Interviewer: The binder covers a patch of strands and loops on E. coli ribosomal protein bL25, where hydrophobic side chains lie among charged and polar ones.

The target reads: MFTINAEVRKEQGKGASRRLRAANKFPAIIYGGKEAPLAVELDHDKVMNMQVKAEFYSEVLTIVVDGKEIKVKAQDVQRHPYKPKLLHIDFVRA

The starting nanobody reads: EVQLLESGGGEVQPGGSLRLSCAASGFISSEGELSWYRQAPGKQREWVSTIIYSGRTFYAESVKGRFTISRDNAKNTLYLQMSSLRAEDTAVYYCAKAKGNAVVSYGSDDAYWGQGTLVTVKP

Predicted starting complex, target first:
Amino acid sequence: MFTINAEVRKEQGKGASRRLRAANKFPAIIYGGKEAPLAVELDHDKVMNMQVKAEFYSEVLTIVVDGKEIKVKAQDVQRHPYKPKLLHIDFVRA
Amino acid sequence: EVQLLESGGGEVQPGGSLRLSCAASGFISSEGELSWYRQAPGKQREWVSTIIYSGRTFYAESVKGRFTISRDNAKNTLYLQMSSLRAEDTAVYYCAKAKGNAVVSYGSDDAYWGQGTLVTVKP
Repeated sequence: MFTINAEVRKEQGKGASRRLRAANKFPAIIYGGKEAPLAVELDHDKVMNMQVKAEFYSEVLTIVVDGKEIKVKAQDVQRHPYKPKLLHIDFVRA
Repeated sequence: EVQLLESGGGEVQPGGSLRLSCAASGFISSEGELSWYRQAPGKQREWVSTIIYSGRTFYAESVKGRFTISRDNAKNTLYLQMSSLRAEDTAVYYCAKAKGNAVVSYGSDDAYWGQGTLVTVKP
């Protein structure tokens, strides 16, 4: 059972994403279902430690945003080609 | 000042097609998150489709495969190509731009909204 705390992103775009990663966070997007996509920012090291387990990619995860729980599955992961860093994750609402 | 103006609504038979336009001013369409919402009489406003800065598109399940969102950055215009229209697609359609946040949410203070354009699919 994985629970991820997330914050709604205040800014989007290439510059905003670079500033986020400099602050040891990274962008993700939650989509699917009847709601509009939700762009969030996640703590890099916490998620990195979770995603080393194969179950992270096979199980339904819980993302907490503004006190609300969203059930999701990890759909796609973008990784840095040379560094052990997560760049972006797609989550699909379950 | 951000302004959004929808057009292209009208009456159509079931199975027909319409193309909605949303002329934008006060921002560059390629920099933001742009969405279509709709509201049928007596119902809550519901999300239809979104295009984000990267060009990725997202659709509500009820319209996936029938509607296509796009934008023309040279004209600063958002489009919604609707096809295979059904009676349940009858609604006022609104375009929306998120204010600094990634998501157009439930408050008018979180987004800029257009005035809306009516689409009627005859029974």

How do they meet?

Designer: All structures and binding outcomes here are computed, not measured. With each chain numbered sequentially, the binder's CDR2 sets Phe58 against target Ile29, Tyr31 and Pro37, while its Arg56 forms a salt bridge with target Asp90. Framework Trp47 covers the target loop from Lys34 to Pro37, and CDR1 and CDR3 both reach target Gln12.

Interviewer: Consider G32A, G100V and A102G together. Do they raise, lower or preserve predicted binding?

Designer: They preserve it. Ala32 in CDR1 makes no lasting contact. In CDR3, Val100 gains packing against target Lys10, but position 102 loses its backbone hydrogen bond to target Gln12. Gains and losses may cancel, and the starting design stays.

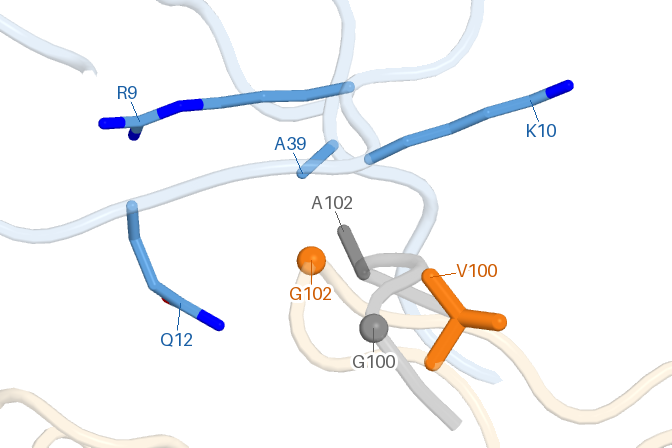
A102G and G100V near target Arg9, Lys10, Gln12 and Ala39, with old side chains gray, new ones orange and target residues blue. In every panel, a dashed line is a polar contact in that particular model; the text follows the consensus of the predictions, so the two can differ.

Interviewer: Is the binder worse after T50Y and Y53F?

Designer: Yes, it is predicted to bind far worse. In CDR2, Thr50 originally rests on target Pro37, and Tyr53 on target Gln12 and Gly13. The mutant has no reliable placement, so crowding by the larger Tyr50 is only a guess.

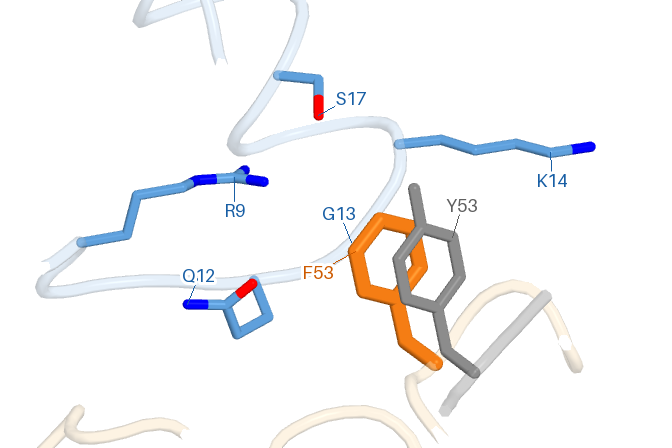
Y53F beside target Arg9, Gln12 and Gly13.

Interviewer: Describe the predicted consequence of E33T, F58D and V103K.

Designer: Decline, and a large one. The mutations replace CDR1's Glu33, which hydrogen-bonds to target Gln12, and put charges where Phe58 and Val103 meet hydrophobic target residues such as Ile29 and Leu38. Burying charge is probably costly, though no dependable pose emerges to show it.

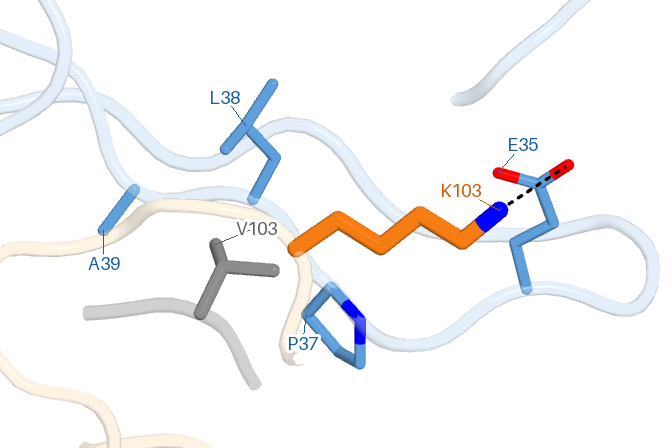
V103K near target Glu35, Pro37, Leu38 and Ala39.

Interviewer: Do Y53E and V103R improve or worsen binding?

Designer: They improve it in the prediction. Glu53 keeps the tyrosine's contact with target Gln12 and hydrogen-bonds to the backbone of target Gly13. Arg103 trades packing against target Leu38 for a salt bridge with target Asp66. Either polar pairing could help, and both mutations carry forward.

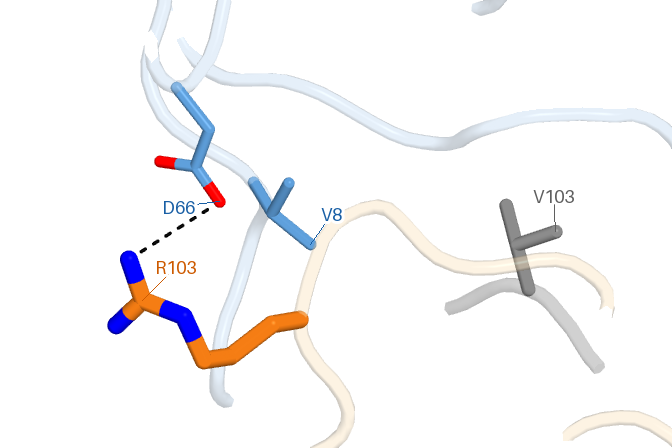
V103R with target Val8 and Asp66, the old binder overlaid on the new pose.

Interviewer: I'm tempted to drop the design with N101P and V104M. Would I miss a better binder?

Designer: No, predicted binding declines. In CDR3, Pro101 lies against target Arg9 and Lys10, where asparagine only grazes Lys10. Position 104, previously free, reaches target Leu38, Val65, Lys68 and Ile70. However, binder Glu53 loses its hold on target Gln12 and Gly13, which may outweigh the added packing.

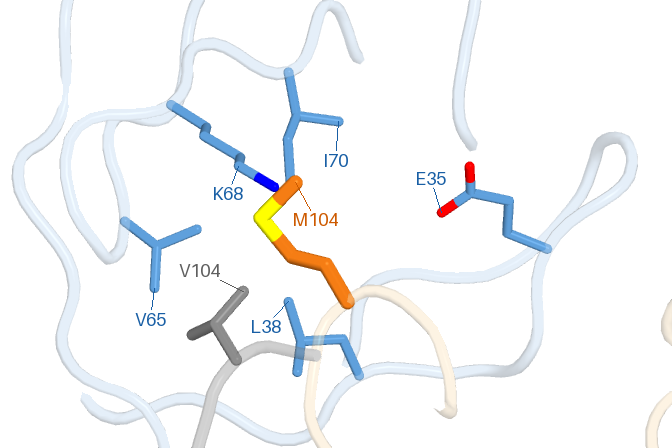
V104M among target Leu38, Val65, Lys68 and Ile70, the old binder overlaid on the new pose.

Interviewer: Are E53H, R56H and F58Y predicted to improve on the best design so far?

Designer: No, they are a large step backward, with no trustworthy pose. Histidine is shorter than Arg56 and mostly uncharged, so it probably cannot keep the bridge to target Asp90. Tyrosine's hydroxyl may also fit poorly where Phe58 sits, but the effects cannot be separated.

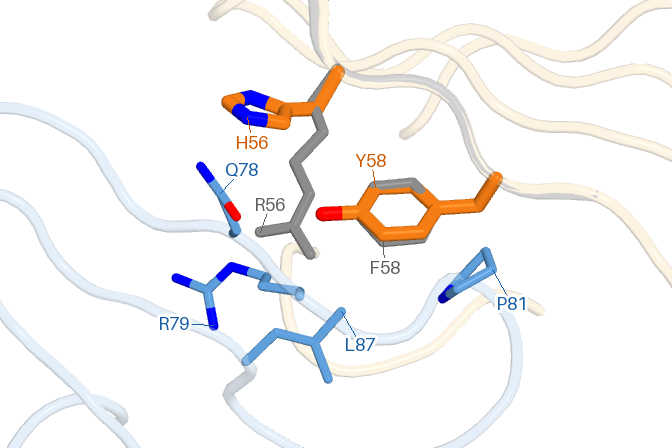
F58Y and R56H with target Gln78, Arg79, Pro81 and Leu87, the old binder overlaid on the new pose.

Interviewer: Consider E33W with N101P. Is binding raised, lowered or preserved?

Designer: Preserved, by prediction. Both old side chains make only glancing contact. Trp33 now spreads over target Gln12, Ile29, Pro37 and Ala39, and Pro101 lies along target Lys10 to Gln12. But the binder shifts, losing its Glu53 contacts and the bridge from Arg103 to target Asp66, perhaps offsetting the gains. This design is set aside.

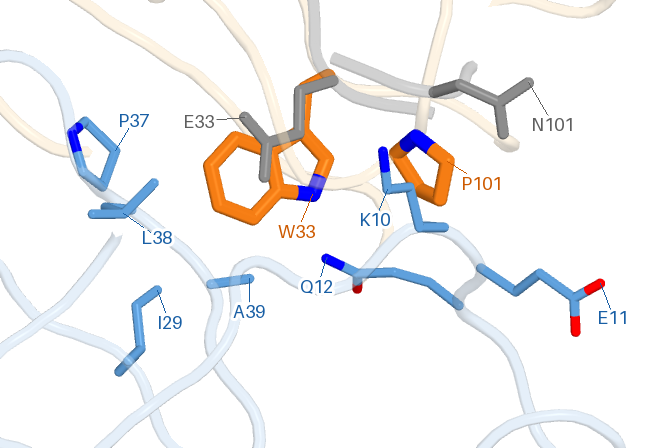
E33W and N101P with target Lys10, Gln12, Ile29, Pro37 and Ala39.

Interviewer: Is the binder worse after E33W, N101P and A102G than the best design so far?

Designer: No, it is predicted to bind better, and all three carry forward. Light contacts give way to Trp33 packing against target Ile29 and Pro37 to Ala39, and Pro101 against target Glu11 and Gln12. Only A102G distinguishes this from the previous design. Glycine merely brushes the target, so it may give its neighbors room to settle. That seems to depend on context, since the earlier design containing A102G gains nothing.

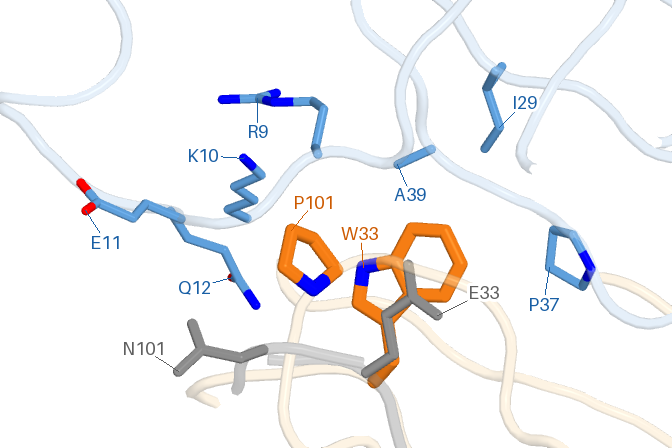
E33W and N101P with target Glu11, Gln12, Ile29, Pro37 and Ala39.

Interviewer: Give me a verdict on the computed effect of W33I, T50L and F58I.

Designer: Decline, a steep one. All three original side chains touch target Pro37, and the mutant cannot be placed with confidence. Aromatic faces stack well against proline, and branched aliphatic chains may not reproduce that fit despite being hydrophobic.

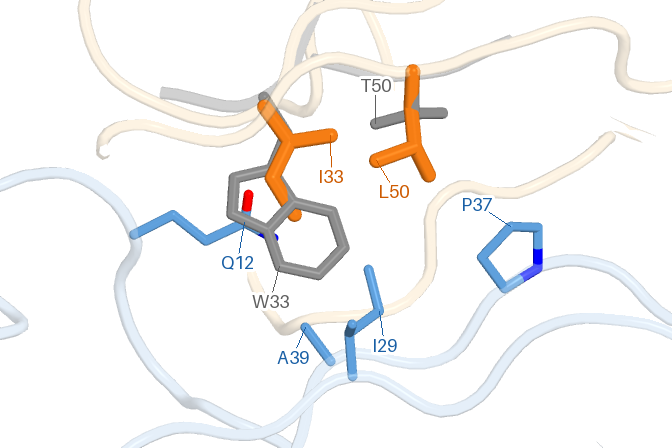
W33I and T50L near target Ile29, Pro37 and Ala39, the old binder overlaid on the new pose.

Interviewer: Can you tell me whether R56N with F58L improves or worsens binding?

Designer: It greatly worsens predicted binding. Beforehand, Arg56 hydrogen-bonds to target Tyr31 and pairs with target Asp90, beside the Phe58 ring. Afterward there is no credible pose. Asparagine lacks the reach and charge, and leucine the flat face, so either could be responsible.

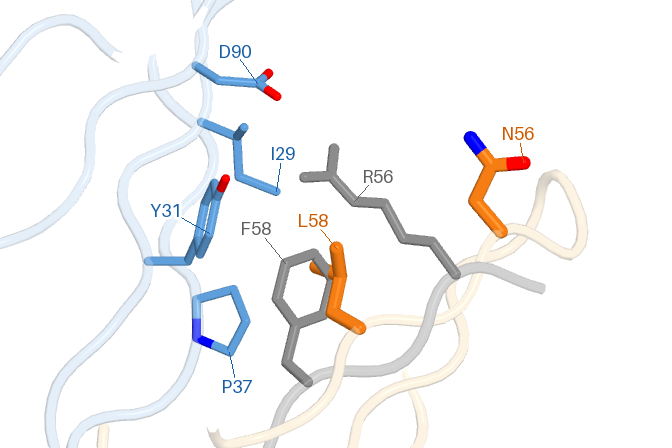
F58L and R56N with target Ile29, Tyr31, Pro37 and Asp90.

Interviewer: Would dropping the design with E53H and P101L mean missing a better binder?

Designer: No, it is expected to bind about the same and is not kept. His53 meets target Gln12 as glutamate does, while Leu101 exchanges target Glu11 and Gln12 for Lys10. Binder Tyr106 also gains contact with target Val8 and Asp66. Both mutated positions appear fairly tolerant.

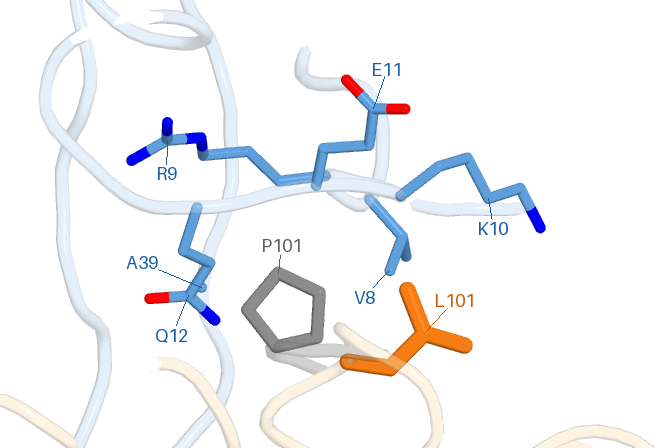
P101L beside target Val8 through Gln12 and Ala39.

Interviewer: Is E53K with R103E predicted to be an improvement?

Designer: No, a step backward. Lys53 loses contact with target Gln12, and the binder shifts. Whereas Arg103 skims target Leu38 and Asp66, Glu103 bridges to target Arg9 and contacts Gln12. The reversed charges may favor a different, poorer arrangement despite its new bonds.

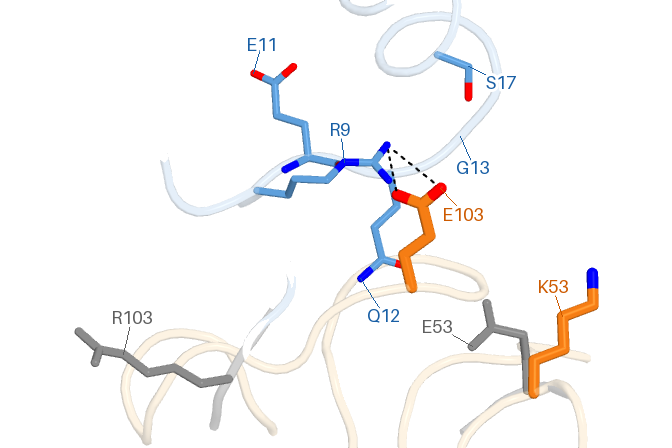
R103E and E53K with target Arg9, Gln12 and Gly13, the old binder overlaid on the new pose.

Interviewer: Take W33D and F58V. Do they raise, lower or preserve modelled binding?

Designer: They lower it sharply, leaving no convincing pose. Both rings that cover target Ile29 and Pro37 are gone, and a charged aspartate and a small valine are probably poor partners for that hydrophobic surface.

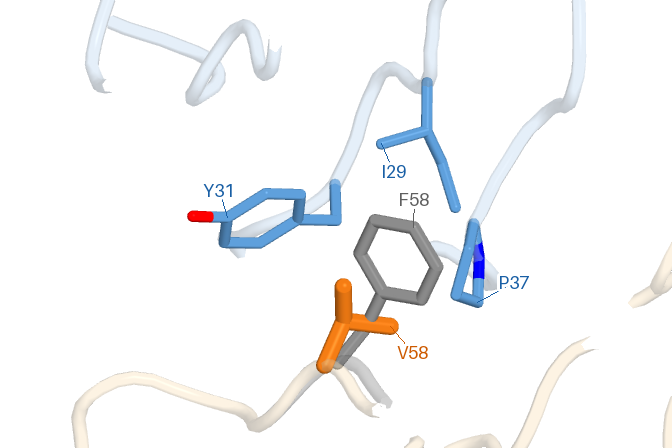
F58V with target Ile29, Tyr31 and Pro37, the old binder overlaid on the new pose.

Interviewer: Is the binder worse after E53D and P101A?

Designer: No, predicted binding is about the same, so neither is kept. The shorter Asp53 only grazes target Gln12. Ala101, which unlike proline has a backbone NH, gains a backbone hydrogen bond with target Ala39, possibly compensating.

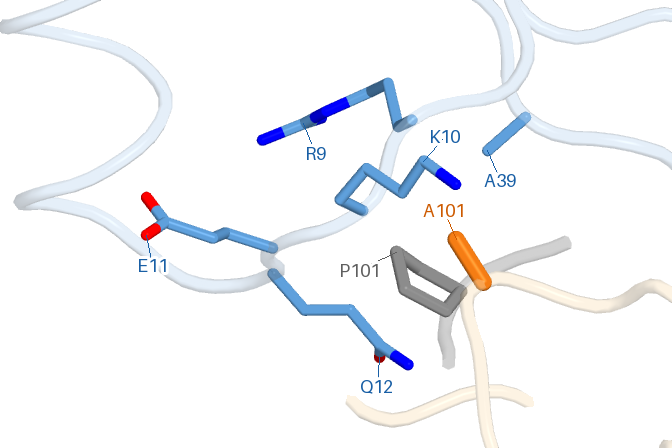
P101A near target Arg9, Gln12 and Ala39.

Interviewer: What is predicted for E31D and G32A?

Designer: Improvement, and both are kept. Neither original CDR1 residue has a lasting contact. Asp31 just brushes target Gln12, and Ala32 still makes none, so the contacts do not explain the gain.

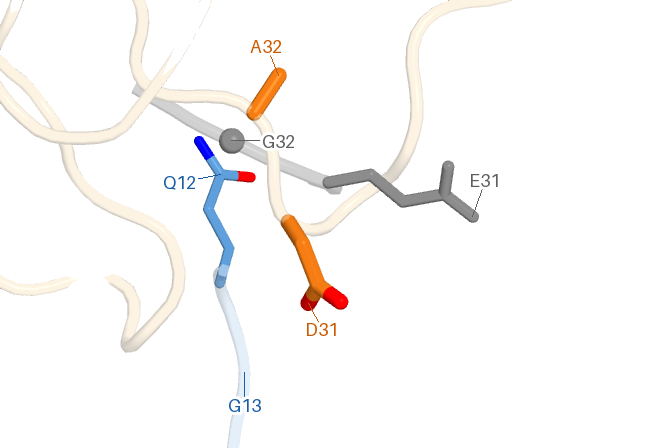
E31D and G32A near target Gln12 and Gly13.

Interviewer: Which design comes out best overall?

Designer: The one carrying E31D, G32A, E33W, Y53E, N101P, A102G and V103R. It is predicted to bind far better than the start, with moderate confidence in its interface.

Its sequence is: EVQLLESGGGEVQPGGSLRLSCAASGFISSDAWLSWYRQAPGKQREWVSTIIESGRTFYAESVKGRFTISRDNAKNTLYLQMSSLRAEDTAVYYCAKAKGPGRVSYGSDDAYWGQGTLVTVKP

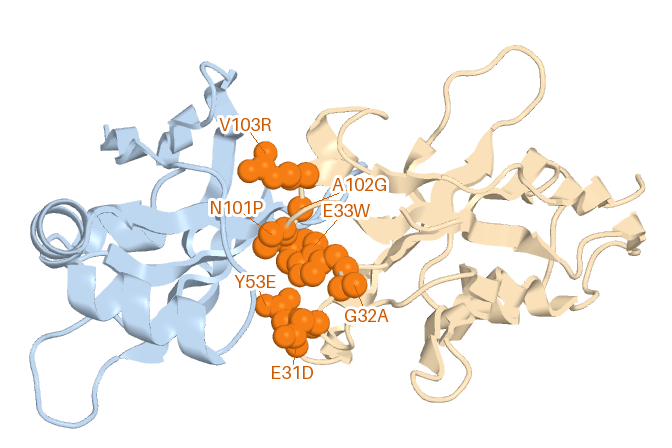
The whole final complex, with the target pale blue, the binder pale orange and side chains that differ from the start as orange spheres.

Interviewer: What does this target want from a binder?

Designer: The predictions favor aromatic faces around target Pro37, supplied by binder Trp33, Trp47 and Phe58, with a small Thr50 alongside and a long, positive Arg56 reaching target Tyr31 and Asp90. Every design altering 50, 56 or 58 fares far worse, though none changes alone, and Trp47 is never varied.

In CDR3, they favor Gly102 when Trp33 and Pro101 are present. Binder positions 53 and 101 accept several side chains. Glu53 with Arg103 is a favored pair, although the arginine ends up against target Val8 without its earlier salt bridge. The predictions argue against reversing those two charges, replacing the central rings with aliphatic or charged side chains, or assuming that extra contacts make a better design.